Biochemist: The target is a bacterial phosphorylase, possibly just one domain of it: MSTLIQTILVPQGAEYQAVCRGLGGIADPPRVFATPAGAAIAPYLQSLQAAGSLREGQPILMMGLCGGLIAKLEIGDVVLYGESLDPIAHACDRTLTAKLQALLDVPIVRGVTSDRVISTTHDKRQLAAQFSADVVDMESAAALEILNAIGVSTAVLRVVSDDCHHNIPDLSNAFNAEGSLQPVALAIAMLRQPIAATHLIRSSLHGLRSLQELTNRLFGK

The starting binder is a nanobody: QVQLVESGGGLVQAGDSLRVSCAGSGFIFSFGYMGWFRQAPGKEREFVASINPDGITYYADSVRGRFTISRDNAESMMYLQMNSLKPEDTAVYYCAATLEGEMSIYKPDGYDYWGQGTQVTVSS

The two are predicted to dock like this:
Amino acid sequence: MSTLIQTILVPQGAEYQAVCRGLGGIADPPRVFATPAGAAIAPYLQSLQAAGSLREGQPILMMGLCGGLIAKLEIGDVVLYGESLDPIAHACDRTLTAKLQALLDVPIVRGVTSDRVISTTHDKRQLAAQFSADVVDMESAAALEILNAIGVSTAVLRVVSDDCHHNIPDLSNAFNAEGSLQPVALAIAMLRQPIAATHLIRSSLHGLRSLQELTNRLFGK
Amino acid sequence: QVQLVESGGGLVQAGDSLRVSCAGSGFIFSFGYMGWFRQAPGKEREFVASINPDGITYYADSVRGRFTISRDNAESMMYLQMNSLKPEDTAVYYCAATLEGEMSIYKPDGYDYWGQGTQVTVSS
């Protein structure tokens, strides 16, 4: 795996930390870049390109968590994206994705990128129907647009952290325009919806553990 | 062409304060994981302080409570306010940056970009 993938992009914070923990003790690990969430990933990637950190001959693996939009996807499930929409479709690299699928034996799904966290089961069903999408995240389409334009081969591998059966807290006020988490606003949102917050905490911890284990499986040995 | 340029070094007496600055260009500054390192003659470069894109700060134990790291993303500047300076603080101070993340910010090899350094000398 380390000869195939030398660069990982993963959202900053707990996802980044889980991937770094999964690489612990591995000789010659890939470089891991903590990205901003949401639309801010596009100018971030442009900055990486300007700094010379993106190389056409070096494939990129985007890792992280996603929301499940269809009933068959369960918390902890690992998925590969075939493409991501916003609403324009941006394809993942077919060859790299096929190699990863052969190693992992996981489904290839259609992602959609949202500018907000999708908190209710109703909104998840609407999003799934509108885009024929299986999963949702906040950055994959924006990232693929930039990476494909510069000719970098990219795959997207994510773990389902919330399913379409449970509401999560309304987090609309918990992120600033740059995609950074606002701790006080997050705490207020969690306290206002304690049952949904409990589900989110449990599912996020499960997803992060699965992400760490996935990372170790891919690059360990 | 990432460039980091330090300024504001000089000669001061023990107990004095001094502010060093770092100007960054060639990347979107607000995405940078920024840090200060120092190197005294005959010693290895050591961590002083760092500041994440979200403003979270980290300090070496030897400077905690005396030094304050800050950033001004609009001006693409990072600062180190050094109070209660000691002769042991005498070193070349280096600005460093990476776009990767916070898990390696305590060691020099966690940073891709470096300034040329500014000398700080604290006389007794």

How does it sit?

Structural biologist: Structures and outcomes here are all computer predictions, with nothing measured in a lab. Numbering runs sequentially along each chain, without an antibody scheme.

The binder's CDR1 loop rests I28 and F31 against the target helix bearing P43, Y44 and S47, while framework residue V2 touches the target's A51. CDR3 does the rest. Its L99 meets Y44 and L48, E100 lies along the strand from R31 to A34, and E102 and M103 reach the helix bearing Y16 and C20. Farther along that loop, D112 pairs with the target's R31, and Y113 hydrogen-bonds to the backbone of A51.

Biochemist: With this design as the reference, if we swap in G101N/D112H, does the binder hold on any differently?

Structural biologist: Yes, its predicted hold is far weaker, and no reliable pose emerges. G101 only grazes the target's Y16 and A34, but asparagine adds bulk and restricts the backbone. Histidine at 112 lacks the negative charge for the salt bridge to R31. Either swap could be responsible.

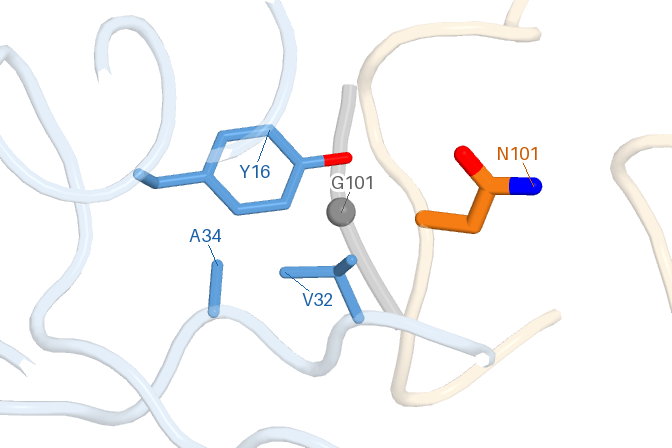
G101N laid onto the reference pose near the target's Y16, V32 and A34, with the old side chain gray, the new one orange and target residues blue. Each close-up shows one of several predicted models, with close polar atoms joined by dashes; the text goes by what most predictions agree on, which may be fewer bonds.

Biochemist: Assume E102S is introduced. Is binding predicted to drop?

Structural biologist: Yes, steeply, and the placement becomes uncertain. The binder's E102 lies against the target's Y16. Serine is shorter and uncharged, so reach or charge probably matters here.

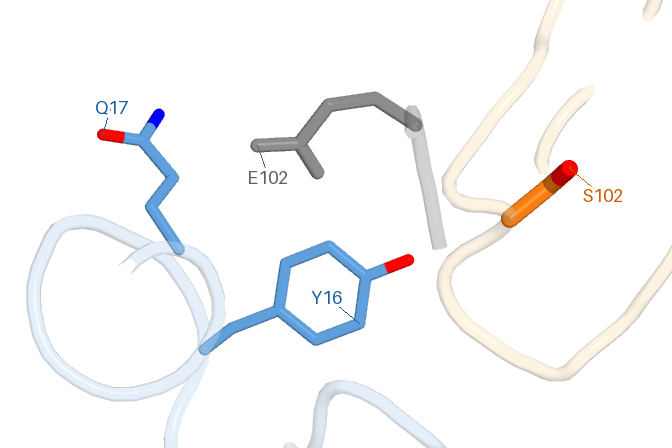
E102S laid onto the reference pose, beside the target's Y16 and Q17.

Biochemist: With E100P, is binding tightened or loosened?

Structural biologist: Greatly loosened, the prediction says, with no dependable pose. E100 packs against the target's R31 and F33, forms a salt bridge with R31, and hydrogen-bonds backbone to backbone with A34. Proline has neither the charge nor a backbone NH, and its ring may distort the loop along that strand.

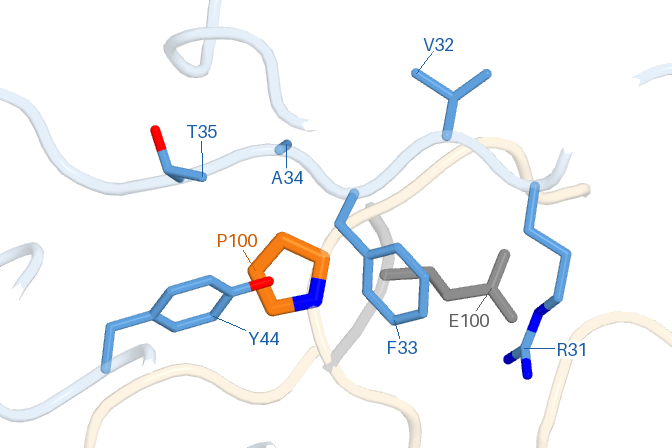
E100P laid onto the reference pose, with the target's R31 through T35 and Y44.

Biochemist: If we swap in I28L, does the hold change?

Structural biologist: Yes, it is predicted to weaken, and the pose is unsettled. I28 leans on the target's P43 and S47, with a backbone hydrogen bond to S47. Leucine is similarly greasy but branches farther from the backbone, so shape may be the issue.

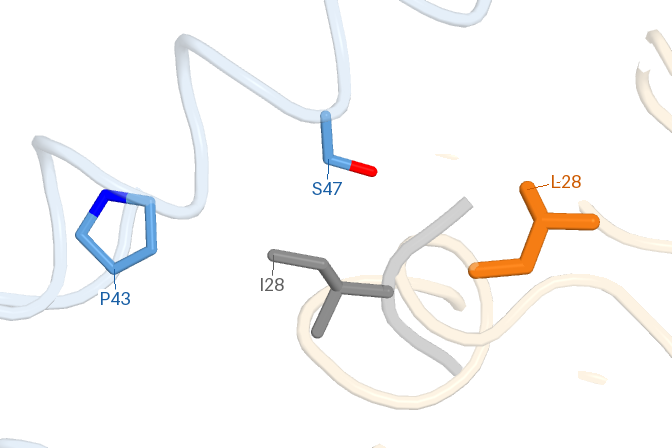
I28L laid onto the reference pose, next to the target's P43 and S47.

Biochemist: Assume Y33R/Y113F next. Is binding predicted to drop?

Structural biologist: Yes, sharply, with no trustworthy pose. The binder's Y33 only brushes the target's Q12 and A34, and arginine replaces its ring with a flexible, charged chain. Phenylalanine at 113 lacks the hydroxyl that bonds to the backbone of A51. This round cannot separate the two effects.

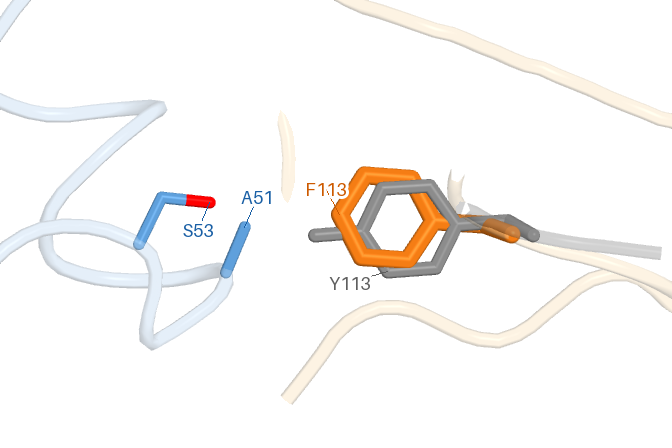
Y113F beside the target's A51 and S53.

Biochemist: With I56T/E100R, is binding tightened or loosened?

Structural biologist: Tightened, by the look of the prediction, so this becomes the reference. Position 56, in CDR2, makes no lasting contact before or after. R100 keeps the packing against the target's R31 and F33 and the backbone bond to A34, but trades the salt bridge for a like charge near R31, which would normally be unfavorable. Elsewhere, the binder's G101 gains a backbone hydrogen bond to Y16, and Y113 gains a hydrogen bond to S53. The loop may settle better overall, though neither swap can take the credit alone.

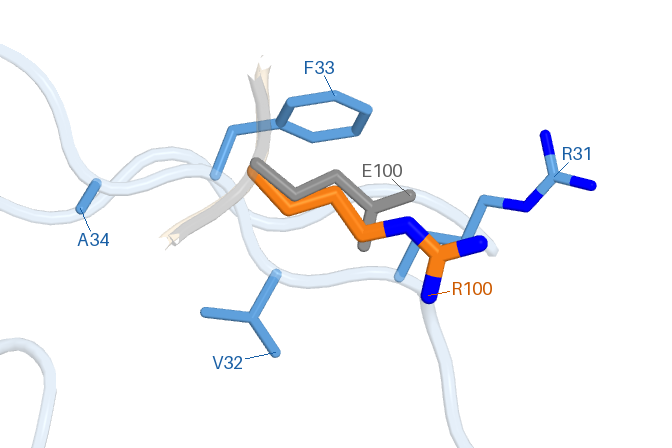
E100R alongside the target's R31, V32, F33 and A34.

Biochemist: If we swap F31T into that new reference, does it hold on differently?

Structural biologist: Yes, it is predicted to lose much of its hold, and its position becomes unclear. The binder's F31 rests on the target's P43 and Y44, and aromatic rings pack well against both proline and tyrosine. Threonine is probably too small and polar to cover that patch.

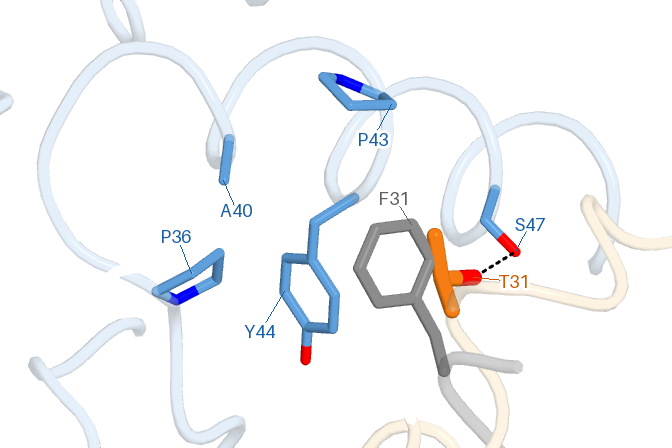
F31T near the target's P36, A40, P43, Y44 and S47.

Biochemist: Assume L99P/E102L. Is binding predicted to drop?

Structural biologist: Yes, heavily, leaving no credible pose. L99 packs against the target's L48 and makes a backbone hydrogen bond to Y44, and proline could disturb both. In this reference, E102 touches Y16 and hydrogen-bonds to Q17, a bond that leucine's side chain cannot make. Both swaps are suspects.

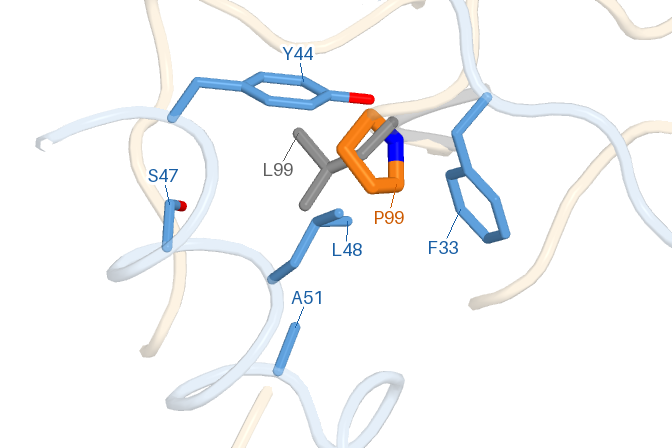
L99P laid onto the reference pose, among the target's F33, Y44, S47, L48 and A51.

Biochemist: With I28T/F31T, is binding tightened or loosened?

Structural biologist: Much looser in the prediction, and the binder cannot be placed reliably. Both CDR1 side chains that cover the target's P43 become smaller and more polar. F31T alone already does comparable damage, so this says little about position 28.

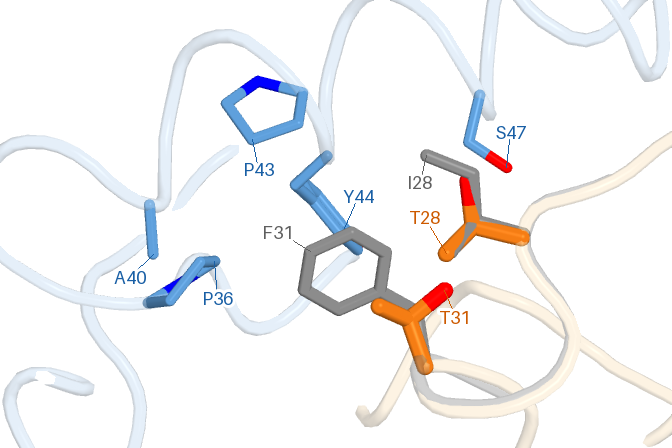
I28T/F31T laid onto the reference pose, near the target's P36, A40, P43, Y44 and S47.

Biochemist: If we swap in I28T by itself, does the hold change?

Structural biologist: Yes, it is predicted to hold on better, and I28T joins the reference. T28 keeps the backbone hydrogen bond to the target's S47 but gives up isoleucine's packing on P43 and S47, so the contacts don't explain the gain. Threonine branches close to the backbone, as isoleucine does and leucine doesn't, and it may preserve the loop's shape with less greasy bulk.

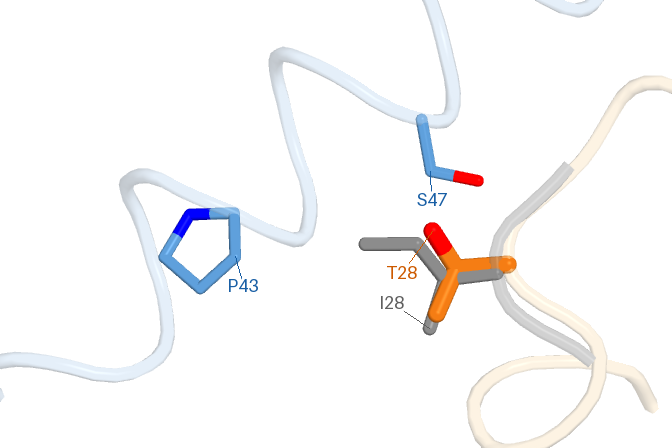
I28T next to the target's P43 and S47.

Biochemist: Assume R100E/E102D on that background. Is binding predicted to drop?

Structural biologist: Yes, it falls, even though E100 restores the salt bridge to the target's R31 and keeps the other strand contacts. The shorter D102 loses glutamate's hydrogen bond to Q17 and makes a backbone bond to Y16 instead. The binder's Y113 also stops packing against A51. The blame can't be assigned, but regaining a salt bridge is no guarantee of improvement.

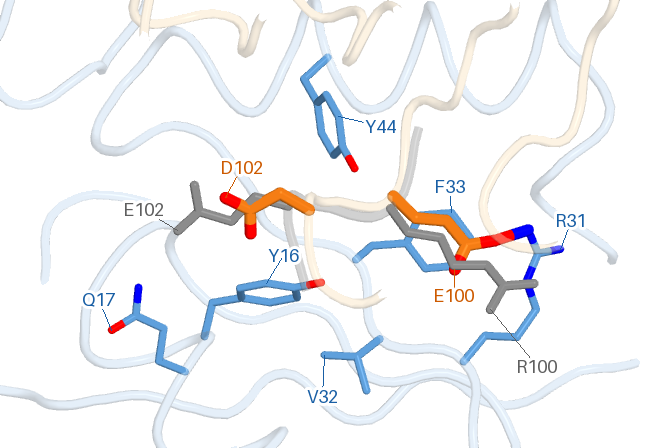
R100E/E102D with the target's Y16, Q17, R31, V32, F33 and Y44.

Biochemist: With F31T/E102D, is binding tightened or loosened?

Structural biologist: Predicted to loosen greatly, with no convincing pose. The binder loses the ring that covers the target's P43 and Y44, and the acid that reaches Q17 is shortened. Given its earlier result, F31T could account for this by itself.

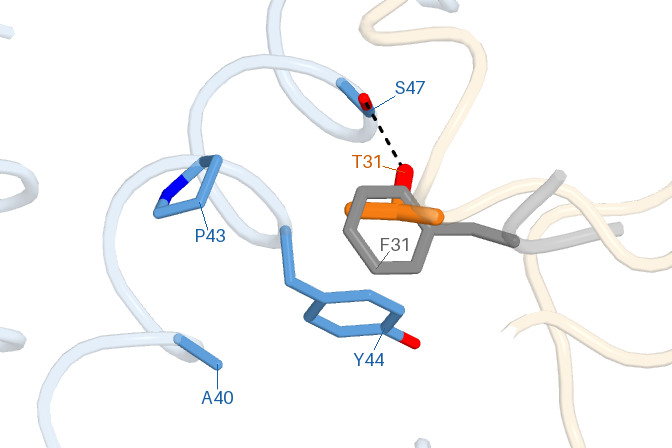
F31T facing the target's A40, P43, Y44 and S47.

Biochemist: If we swap in T28Y/S104G, does the binder hold on differently?

Structural biologist: Yes, the modelled hold weakens. Y28 keeps the backbone bond to the target's S47 and regains packing on P43 and S47, so extra contact there need not help. In CDR3, S104 skims the target's Y16, while glycine makes no steady contact and may leave the loop floppier. Either change could carry the cost.

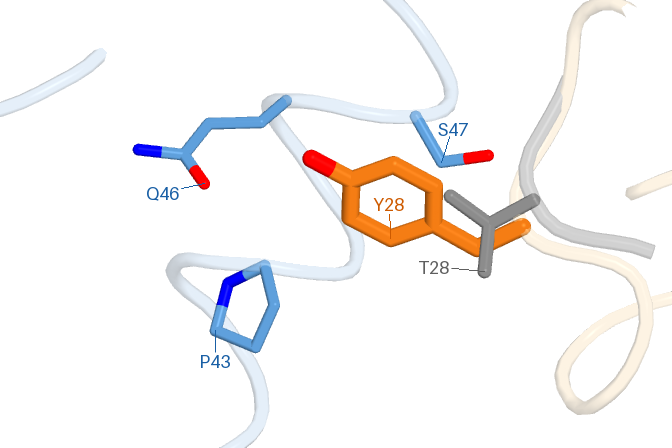
T28Y beside the target's P43, Q46 and S47.

Biochemist: Assume G32Y/E102D. Is binding predicted to drop?

Structural biologist: Yes, a long way, and the pose is indeterminate. The binder's G32 has no persistent target contact, but a tyrosine there could crowd CDR1 next to F31. Aspartate at 102 may again fall short of the target's Q17. E102D never appears alone, so its share stays uncertain.

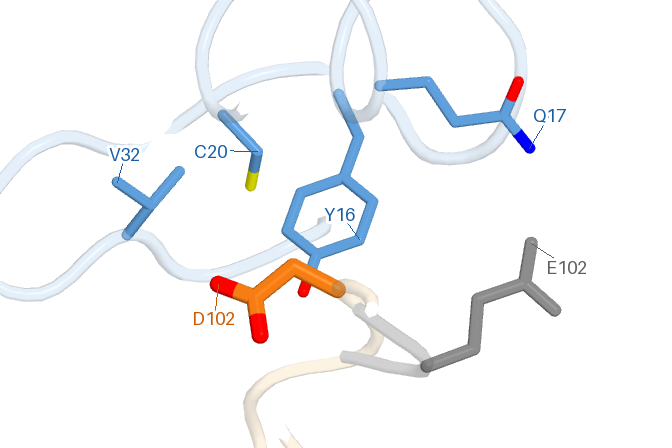
E102D laid onto the reference pose, near the target's Y16, Q17, C20 and V32.

Biochemist: Which design comes out best overall?

Structural biologist: The one carrying I28T/I56T/E100R, predicted to bind far better than the start, with moderate confidence in its interface: QVQLVESGGGLVQAGDSLRVSCAGSGFTFSFGYMGWFRQAPGKEREFVASINPDGTTYYADSVRGRFTISRDNAESMMYLQMNSLKPEDTAVYYCAATLRGEMSIYKPDGYDYWGQGTQVTVSS

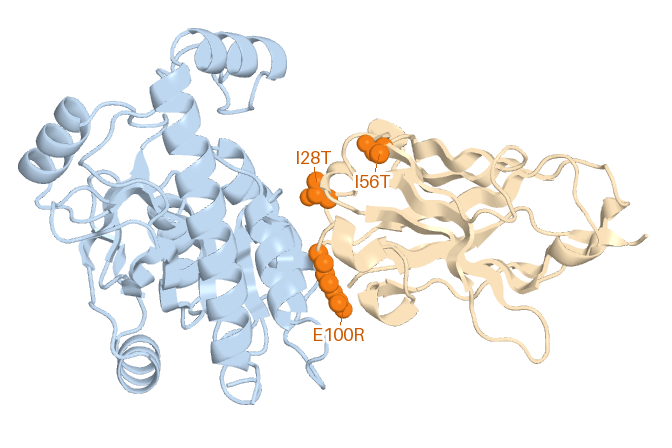
The final complex, with the target pale blue, the binder pale orange and side chains that differ from the start as orange spheres.

Biochemist: So what does this target want from a binder?

Structural biologist: The predictions favor an aromatic ring at binder position 31 over the target's P43 and Y44, and a small threonine at 28, with its backbone bonded to S47. At 100 they favor a long side chain lying against R31 and F33, with the backbone paired to A34. Arginine serves there, at least alongside T56, despite the like charge. At 102 they favor glutamate, which reaches Q17.

The best design also keeps L99 against the target's L48, G101 and M103 at Y16, D112 paired with R31, and Y113 bonded to A51 and S53, though none of these is tested alone. The predictions argue against proline at 100, leucine at 28, and shrinking 31 or 102. With less certainty, since those swaps come in pairs, they also discourage proline at 99 and enlarging the glycines at 32 and 101.